Antibody variants against a BlaI/MecI/CopY family regulator

The target is a BlaI/MecI/CopY family transcriptional regulator from Actinomycetes: MSAESPAREPSVERSSGGAARRRPGMLEDEVLAVLWTAGRAMTPAEVRGRLDDRLAYTTVMSTLARMHRKGLVSRRPVKKGYSYLPTVDEASHTARAMTDLLSRRHDHAGVLARFVSSLSPEDEALLQRMLGGGEDA

The starting antibody Fv, numbered sequentially along each chain, is: VH: EVQLVQSGAEVKKPGESLKISCKGSGYSFTYADIGWVRQMPGKGLEWMGQIIPIFLLTEYSPSFQGQVTISADKSITTAYLQWSSLKASDTAMYYCARQDYGRGGTLLSWGQGTLVTVSS VL: DIVMTQTPLSSPVTLGQPASISCRSSQSLENVEGTNYLSWLQQRPGQPPRLLIYEASKRFSGVPDRFSGSGAGTDFTLKISRVEAEDVGVYYCMQSMETPPTFGGGTKVEIK

Modelled complex:
């Protein structure tokens, strides 16, 4: 985001998030989900309204600011403050997280086997098609 | 190593259509907007509009609303500027530029420009 | 639209001497946090514009330190402390406080 710098990955959790039941990384994922669903730039107030109204405004605002520093969101000025957009689409973000989880494991084959066996029949068929498993007719 | 590479110069006649391109590389295409800027011969710079690639949202300067269409194809990291019916007054240099709201919405990286000449 | 007015229209300077370009906006470019959304661009003959200064006073990467920006609100200045031959071209201020972003009319810097 910053000129010519690569995007940072979200990799560090600091403390429990603003809501009593959230950690900071969990709130970031929820904010991203709100932004992906909205399909437009959103202010911290709008994001807060889509989440848990018991979250402090300043918690949502500070989370968005942190996500901006990490390169997870971009922002644009509005009358007071900023509105925010995600920098990657949901599929790309999710795939990166899945790849990261796998790469941290020693037994890739074991993990992949269990992952495949847990797929719905629709997702299994889709995966087979993408890998060139062909038509099973 | 951020690059914006524009399609080549065009010579057209009034009434013809045209679509010019701007391919971005060296950065994540969805991190920044792509703005289009016109420079008429011997004149200054005019912001025409932009596209926000993550959702393909467009914004136009009021002076250009309805005059051109801005679009993009995320899969090939390319933005487009197109006219349905060119006029002689469209003769100008057209630049694309990355618009970075993390730096106050400034125009960071510029394409080399596409010269469009519309004459009979 | 925010109107941007640049002066002078032309600035012939002797090599090695300073140049100063003024830009005035019809509305404040300062947000509630004190950031001024004003950029300076340089367009050398036959080339696309390039960014010199953003947020009124921040020098972009790779820009020589002889270029400096100052000002706030509605009045801004670009200074070139010692003009070199490569500095010949047209300089534009640009606001990005409001859509549409708008440009000043340009100042031509040339060697006399």
């Amino acid at each position: 985001m910053s000129a010519e710098s690569p995007a940072r990955e979200p990799s560090v959790e600091r403390s429990s998030g603003g809501a009593a039941r959230r950690r900071p990384g969990m709130l970031e994922d929820e904010v991203l989900a709100v932004l992906w669903t909205a399909g437009r730039a959103m202010t911290p107030a709008e994001v807060r309204g889509r989440l848990d109204d018991r979250l402090a405004y300043t918690t949502v605002m500070s989370t968005l600011a942190r996500m901006h520093r990490k390169g997870l969101v971009s922002r644009r000025p509005v009358k007071k403050g900023y509105s925010y957009l995600p920098t990657v689409d949901e599929a790309s973000h999710t795939a990166r997280a899945m790849t990261d989880l796998l790469s941290r494991r020693h037994d890739h084959a074991g993990v992949l086997a269990r992952f495949v066996s847990s797929l719905s029949p629709e997702d299994e068929a889709l995966l087979q098609r993408m890998l060139g498993g062909g038509e099973d007719a | 190593e951020v690059q914006l590479v524009q399609s080549g110069a065009e010579v057209k006649k009034p009434g013809e259509s045209l679509k010019i391109s701007c391919k971005g590389s060296g950065y994540s295409f969805t991190y920044a907007d792509i703005g289009w800027v016109r420079q008429m011969p011997g004149k200054g710079l005019e912001w025409m509009g932009q596209i926000i690639p993550i959702f393909l949202l467009t914004e136009y300067s009021p002076s250009f609303q309805g005059q051109v269409t801005i679009s993009a194809d995320k899969s090939i990291t390319t933005a487009y500027l197109q006219w349905s019916s060119l006029k002689a007054s469209d003769t100008a240099m057209y630049y694309c530029a990355r618009q970075d709201y993390g730096r106050g919405g400034t125009l960071l990286s510029w394409g080399q420009g596409t010269l469009v000449t519309v004459s009979s | 639209d925010i109107v941007m007015t640049q002066t002078p229209l032309s600035s012939p300077v002797t090599l090695g001497q300073p140049a100063s370009i003024s830009c005035r906006s019809s509305q404040s470019l300062e947000n509630v946090e004190g950031t001024n959304y004003l950029s300076w661009l340089q367009q050398r003959p036959g080339q696309p514009p390039r960014l010199l200064i953003y947020e009124a006073s921040k020098r972009f990467s790779g820009v020589p330190d002889r270029f400096s920006g100052s000002g706030a609100g509605t009045d801004f200045t670009l200074k070139i402390s010692r003009v070199e031959a490569e500095d010949v071209g047209v300089y534009y201020c640009m606001q990005s406080m409001e859509t549409p972003p708008t440009f000043g009319g340009g100042t031509k810097v040339e060697i006399k």

All structures and outcomes described here are computed predictions rather than measurements.

1. The model suggests that heavy-chain R103M raises affinity above that of the starting design. Neither arginine nor methionine holds a stable target contact from this CDR-H3 position, and heavy-chain Ile52 loses its packing against target Leu85. The mutation removes a positive charge, but the contacts do not explain the gain. This variant becomes the parent, the design on which further mutations are made.

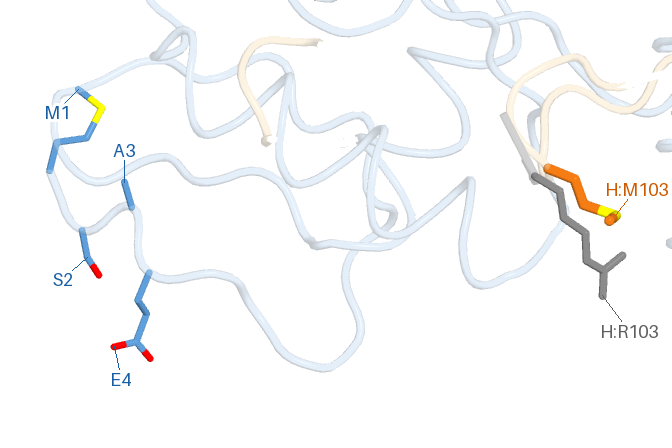
Heavy-chain R103M is shown with the old side chain in gray, the new one in orange, and target Met1, Ser2, Ala3 and Glu4 in blue. The close-ups each come from a single predicted structure, whose polar contacts are dashed; the discussion ignores those that don't recur across predictions.

2. Heavy-chain Q50D is predicted to reduce affinity sharply compared with the parent. In CDR-H2, Gln50 only grazes target Arg76, and with aspartate there the antibody cannot be placed reliably on the target. An acid near arginine looks attractive, but heavy-chain Asp33 already pairs with that residue, so more negative charge may be poorly accommodated. The parent stays.

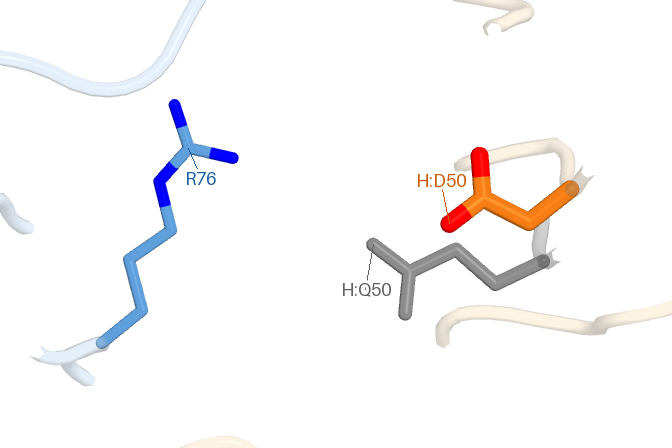
Heavy-chain Q50D is shown with target Arg76.

3. When light-chain N31D is introduced into the parent, predicted binding improves. The CDR-L1 asparagine has no lasting target contact, whereas aspartate hydrogen-bonds to target Tyr82 and rests against it. Light-chain Val32 and Glu33 also settle against that tyrosine, and Glu33 gains a salt bridge to target Arg75. This better-seated loop apparently outweighs the contacts lost by heavy-chain Tyr101 with target Arg76 and Pro77, and by light-chain Val32 with target Lys80. The mutation is carried forward.

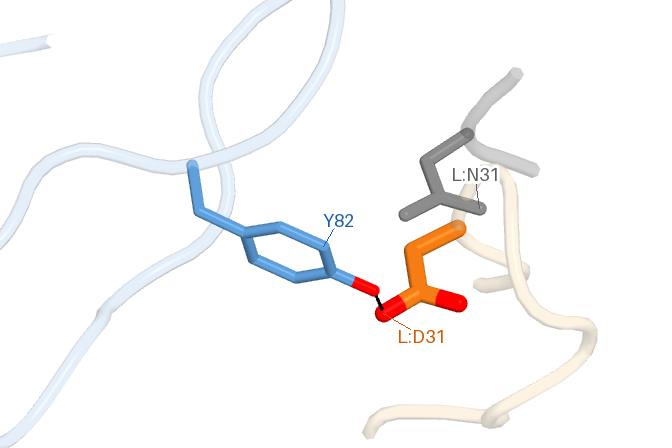
Light-chain N31D is shown with target Tyr82.

4. The model suggests that heavy-chain Y31R leaves affinity about where it was. Tyrosine at this CDR-H1 position lies against target Thr87, and so does arginine. The contact seems not to require an aromatic ring, and the added charge finds no salt-bridge partner. The parent keeps its tyrosine.

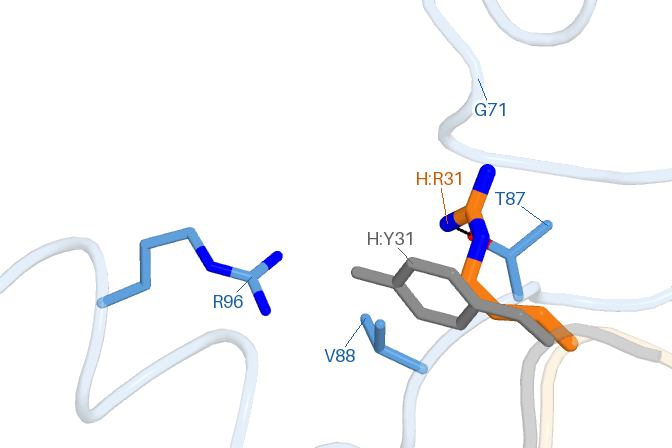
Heavy-chain Y31R is shown with target Gly71, Thr87, Val88 and Arg96.

5. Light-chain M97V is predicted to roughly preserve the parent's affinity. Both side chains reach from CDR-L3 to target Pro77, suggesting that the smaller hydrophobic group covers the proline ring adequately. Light-chain Val32 adds packing against target Lys80 and Gly81 without evident benefit. The mutation is not kept.

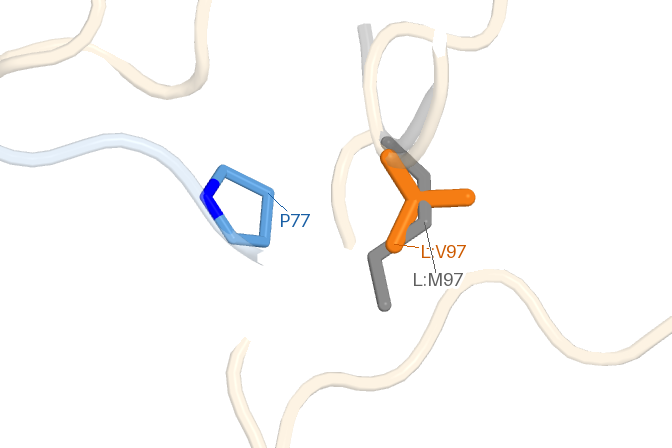
Light-chain M97V is shown with target Pro77.

6. When heavy-chain Y31H is introduced, modelled binding is essentially unchanged. Histidine retains tyrosine's contact with target Thr87, hydrogen-bonds to that residue's backbone and reaches target Val88. Heavy-chain Ile54 also picks up target Pro86. Extra contacts need not bring a net gain, perhaps because a new hydrogen bond often replaces one to water. The parent stays.

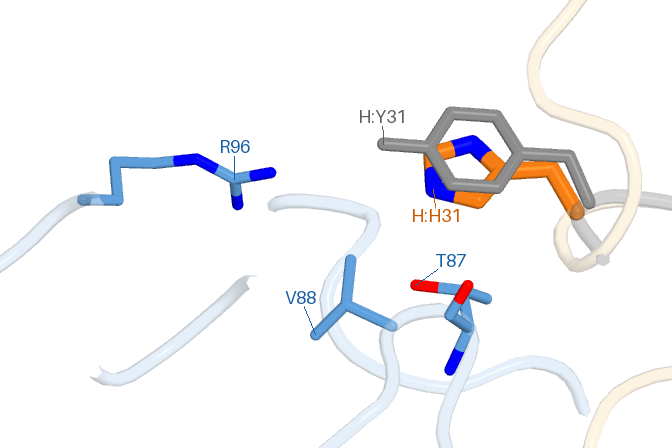
Heavy-chain Y31H is shown with target Thr87, Val88 and Arg96.

7. The model suggests that heavy-chain T30L leaves affinity far lower than before. In CDR-H1, Thr30 hydrogen-bonds to the backbone of target Thr87, while leucine, larger and lacking a hydroxyl, merely brushes target Asp89. Heavy-chain Ile54 and Phe55 lose contact with target Val88 and Arg40, respectively. The hydrogen bond probably helps seat this whole patch, and a salt bridge gained between heavy-chain Glu59 and target Arg76 does not compensate. Threonine is retained.

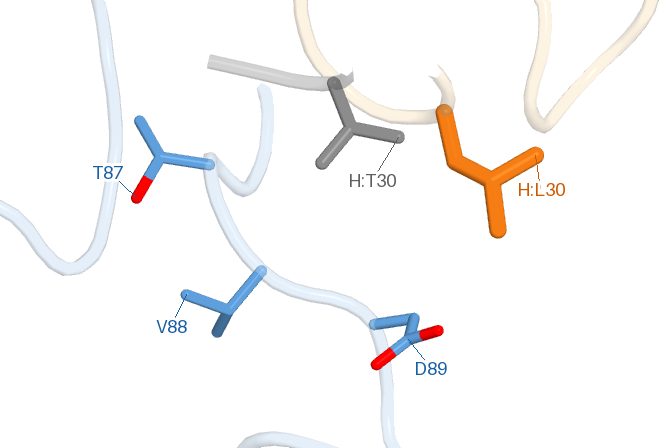
Heavy-chain T30L is shown with target Thr87, Val88 and Asp89.

8. Compared with the parent, heavy-chain D33E is predicted to reduce affinity. Either acid forms a salt bridge from CDR-H1 to target Arg76, but with glutamate the antibody sits differently. Heavy-chain Thr30 loses its bond to target Thr87, and heavy-chain Ile54 leaves target Val88 and Asp89. Meanwhile, heavy-chain Tyr31 meets target Pro86 and Asp89, and heavy-chain Tyr101 meets target Ala41. The extra methylene may preserve the charge pair at the expense of the surrounding fit. The parent stays.

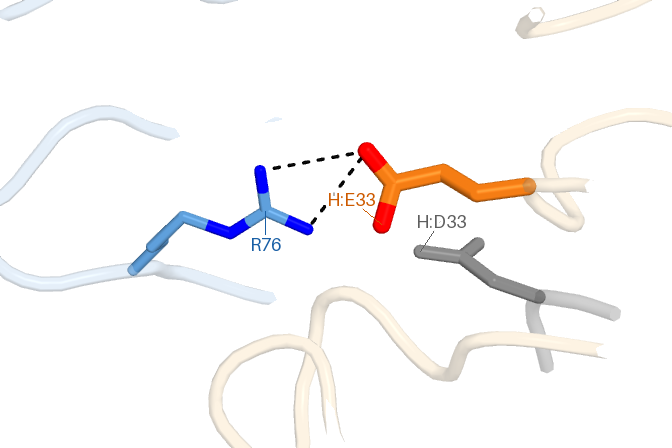
Heavy-chain D33E is shown with target Arg76.

9. Introducing heavy-chain F55N greatly weakens predicted binding. This CDR-H2 phenylalanine nestles among target Trp36, Gly39, Arg40, Leu85 and Pro86, whereas the asparagine variant has no dependable binding geometry. A small polar amide is probably a poor substitute for a broad ring on this largely nonpolar surface. Phenylalanine is retained.

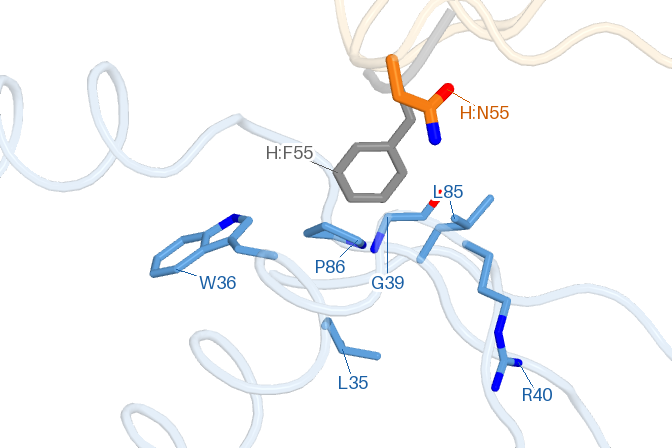
Heavy-chain F55N is overlaid on the parent's pose, with target Leu35, Trp36, Gly39, Arg40, Leu85 and Pro86.

10. The model suggests that light-chain E33W leaves affinity much lower. In CDR-L1, Glu33 forms a salt bridge with target Arg75 and leans on target Tyr82. With tryptophan, the arrangement of the complex becomes uncertain. The bulky, neutral indole cannot make that salt bridge, a likely reason for the loss. The mutation is dropped.

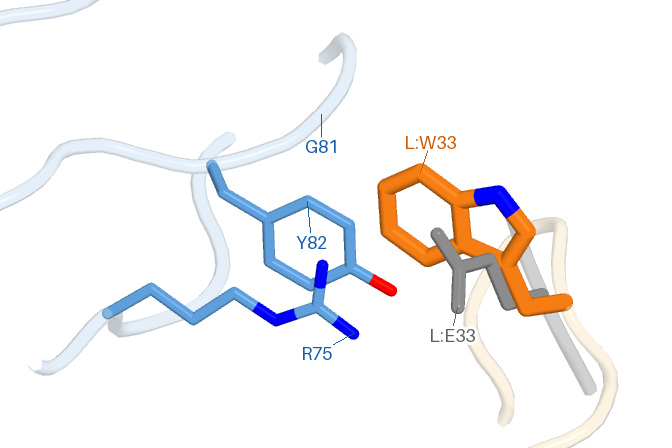
Light-chain E33W is overlaid on the parent's pose, with target Arg75, Gly81 and Tyr82.

11. Heavy-chain Y31A is predicted to keep affinity near the parent's. Alanine makes only glancing contact with target Thr87, where tyrosine packs against it. Together with the arginine and histidine variants, this suggests that the side chain contributes little despite lying at the interface. The parent is unchanged.

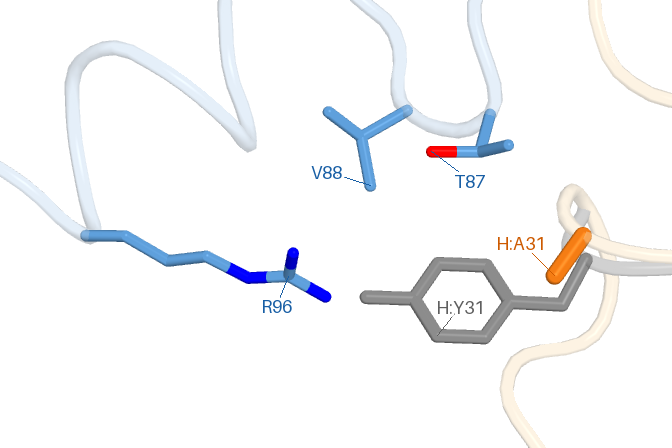
Heavy-chain Y31A is shown with target Thr87, Val88 and Arg96.

12. When light-chain E33D is introduced, computed binding is much weaker. Glutamate engages target Arg75 and Tyr82, but the aspartate variant cannot be positioned with confidence. Since both residues are acidic, charge alone appears insufficient: glutamate's extra length may be needed to reach the arginine while lying against the tyrosine. Glutamate stays.

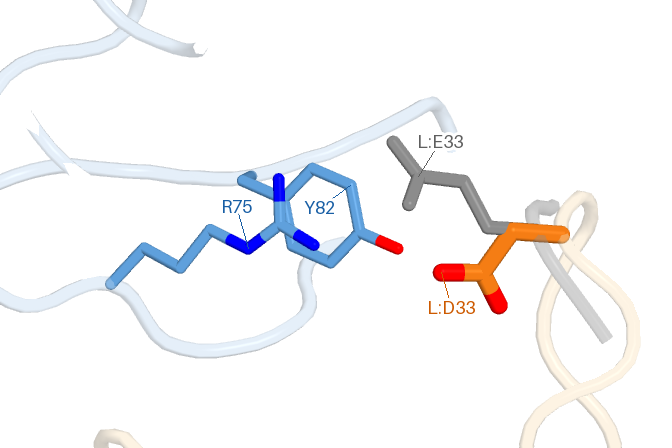
Light-chain E33D is overlaid on the parent's pose, with target Arg75 and Tyr82.

13. The model suggests that heavy-chain I52H leaves affinity higher than before. In CDR-H2, the current parent's isoleucine touches target Leu85. Histidine keeps that packing and adds a hydrogen bond to the backbone of target Pro86, a plausible advantage of a flat ring with polar nitrogens. Heavy-chain Ile54 gains contact with target Pro86 and Thr87, and heavy-chain Tyr31 with target Gly71, although heavy-chain Phe55 and Leu57 release target Arg40. This variant becomes the parent.

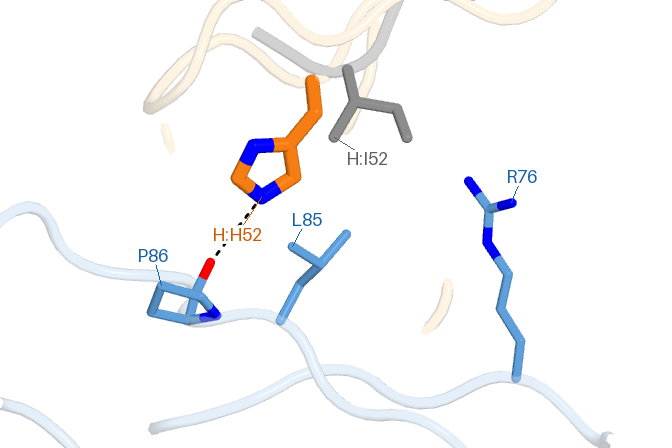
Heavy-chain I52H is shown with target Arg76, Leu85 and Pro86.

14. Heavy-chain G102V is predicted to enhance affinity over the parent. The CDR-H3 glycine only skims target His68 and Ser74. Valine fits against target Gly71 and Ser74, and its backbone hydrogen-bonds to target His68. Neighbouring heavy-chain Tyr101 gains a backbone-to-backbone hydrogen bond with target Arg75. The branched side chain may both fill space and steady a flexible loop. The mutation is carried forward.

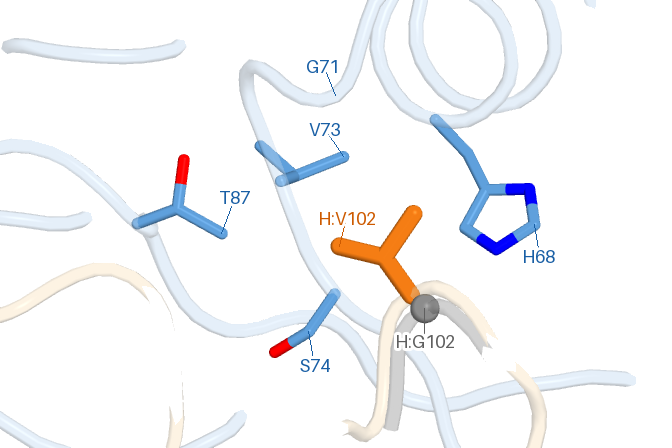
Heavy-chain G102V is shown with target His68, Gly71, Val73, Ser74 and Thr87.

15. When light-chain E33W is introduced into this newer parent, predicted binding is greatly weakened. Glutamate's salt bridge to target Arg75 and packing against target Tyr82 disappear, and tryptophan finds no stable partner. The antibody shifts, and light-chain Val32 also loses target Tyr82. The intervening heavy-chain gains apparently do not make this glutamate dispensable, and the parent stays.

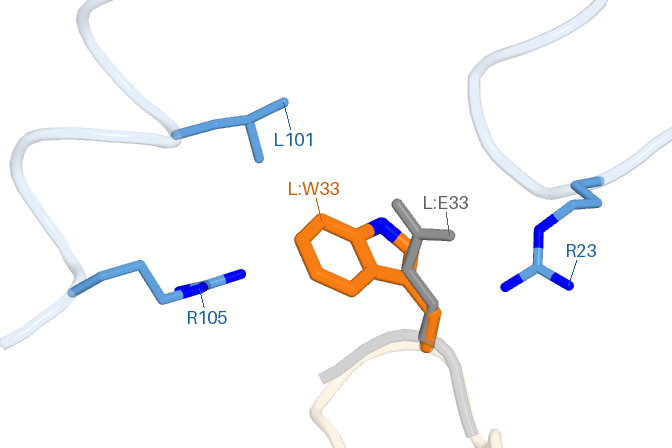
Light-chain E33W is shown with the parent overlaid on the variant's pose, alongside target Arg23, Leu101 and Arg105.

The best design overall combines heavy-chain I52H, G102V and R103M with light-chain N31D. Its interface is modelled with confidence, and it is predicted to bind far better than the starting design.

Its sequence is: VH: EVQLVQSGAEVKKPGESLKISCKGSGYSFTYADIGWVRQMPGKGLEWMGQIHPIFLLTEYSPSFQGQVTISADKSITTAYLQWSSLKASDTAMYYCARQDYVMGGTLLSWGQGTLVTVSS VL: DIVMTQTPLSSPVTLGQPASISCRSSQSLEDVEGTNYLSWLQQRPGQPPRLLIYEASKRFSGVPDRFSGSGAGTDFTLKISRVEAEDVGVYYCMQSMETPPTFGGGTKVEIK

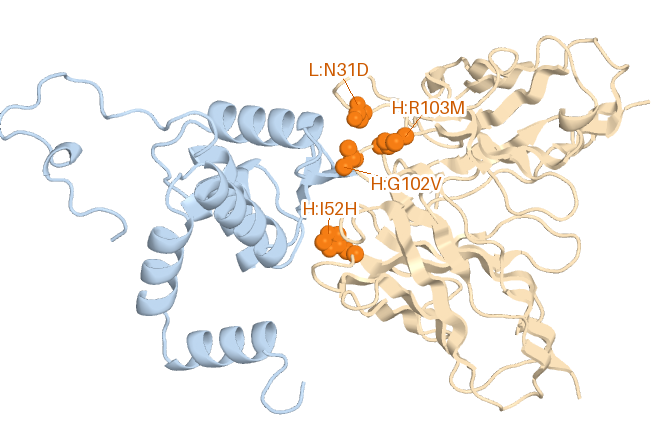
The whole final complex is shown with the target in pale blue, the antibody in pale orange, and side chains that differ from the start as orange spheres.

Against this target, the predictions favor a heavy chain that combines nonpolar packing with hydrogen bonds to the target's backbone. Along target Leu85 to Asp89, heavy-chain Thr30 and His52 supply the polar groups, while heavy-chain Ile54 and Phe55 supply hydrophobic and aromatic surface. Near target Gly71 and Ser74, valine is preferred to glycine at heavy-chain position 102. Methionine is favored over arginine at heavy-chain position 103, for no clear structural reason.

The predictions also favor precisely placed acids: light-chain Asp31 at target Tyr82, and light-chain Glu33 at target Arg75. Heavy-chain position 33 does better with the shorter aspartate, although heavy-chain Glu59 provides the salt bridge to target Arg76 in the final complex. Heavy-chain position 31 tolerates varied side chains, and light-chain position 97 accepts methionine or valine against target Pro77.

The changes to avoid, as modelled, are aspartate at heavy-chain position 50, leucine in place of heavy-chain Thr30, a small polar replacement for heavy-chain Phe55, and a shorter or bulky neutral replacement for light-chain Glu33. Around this target's arginines, an acid's length and placement appear to matter along with its charge.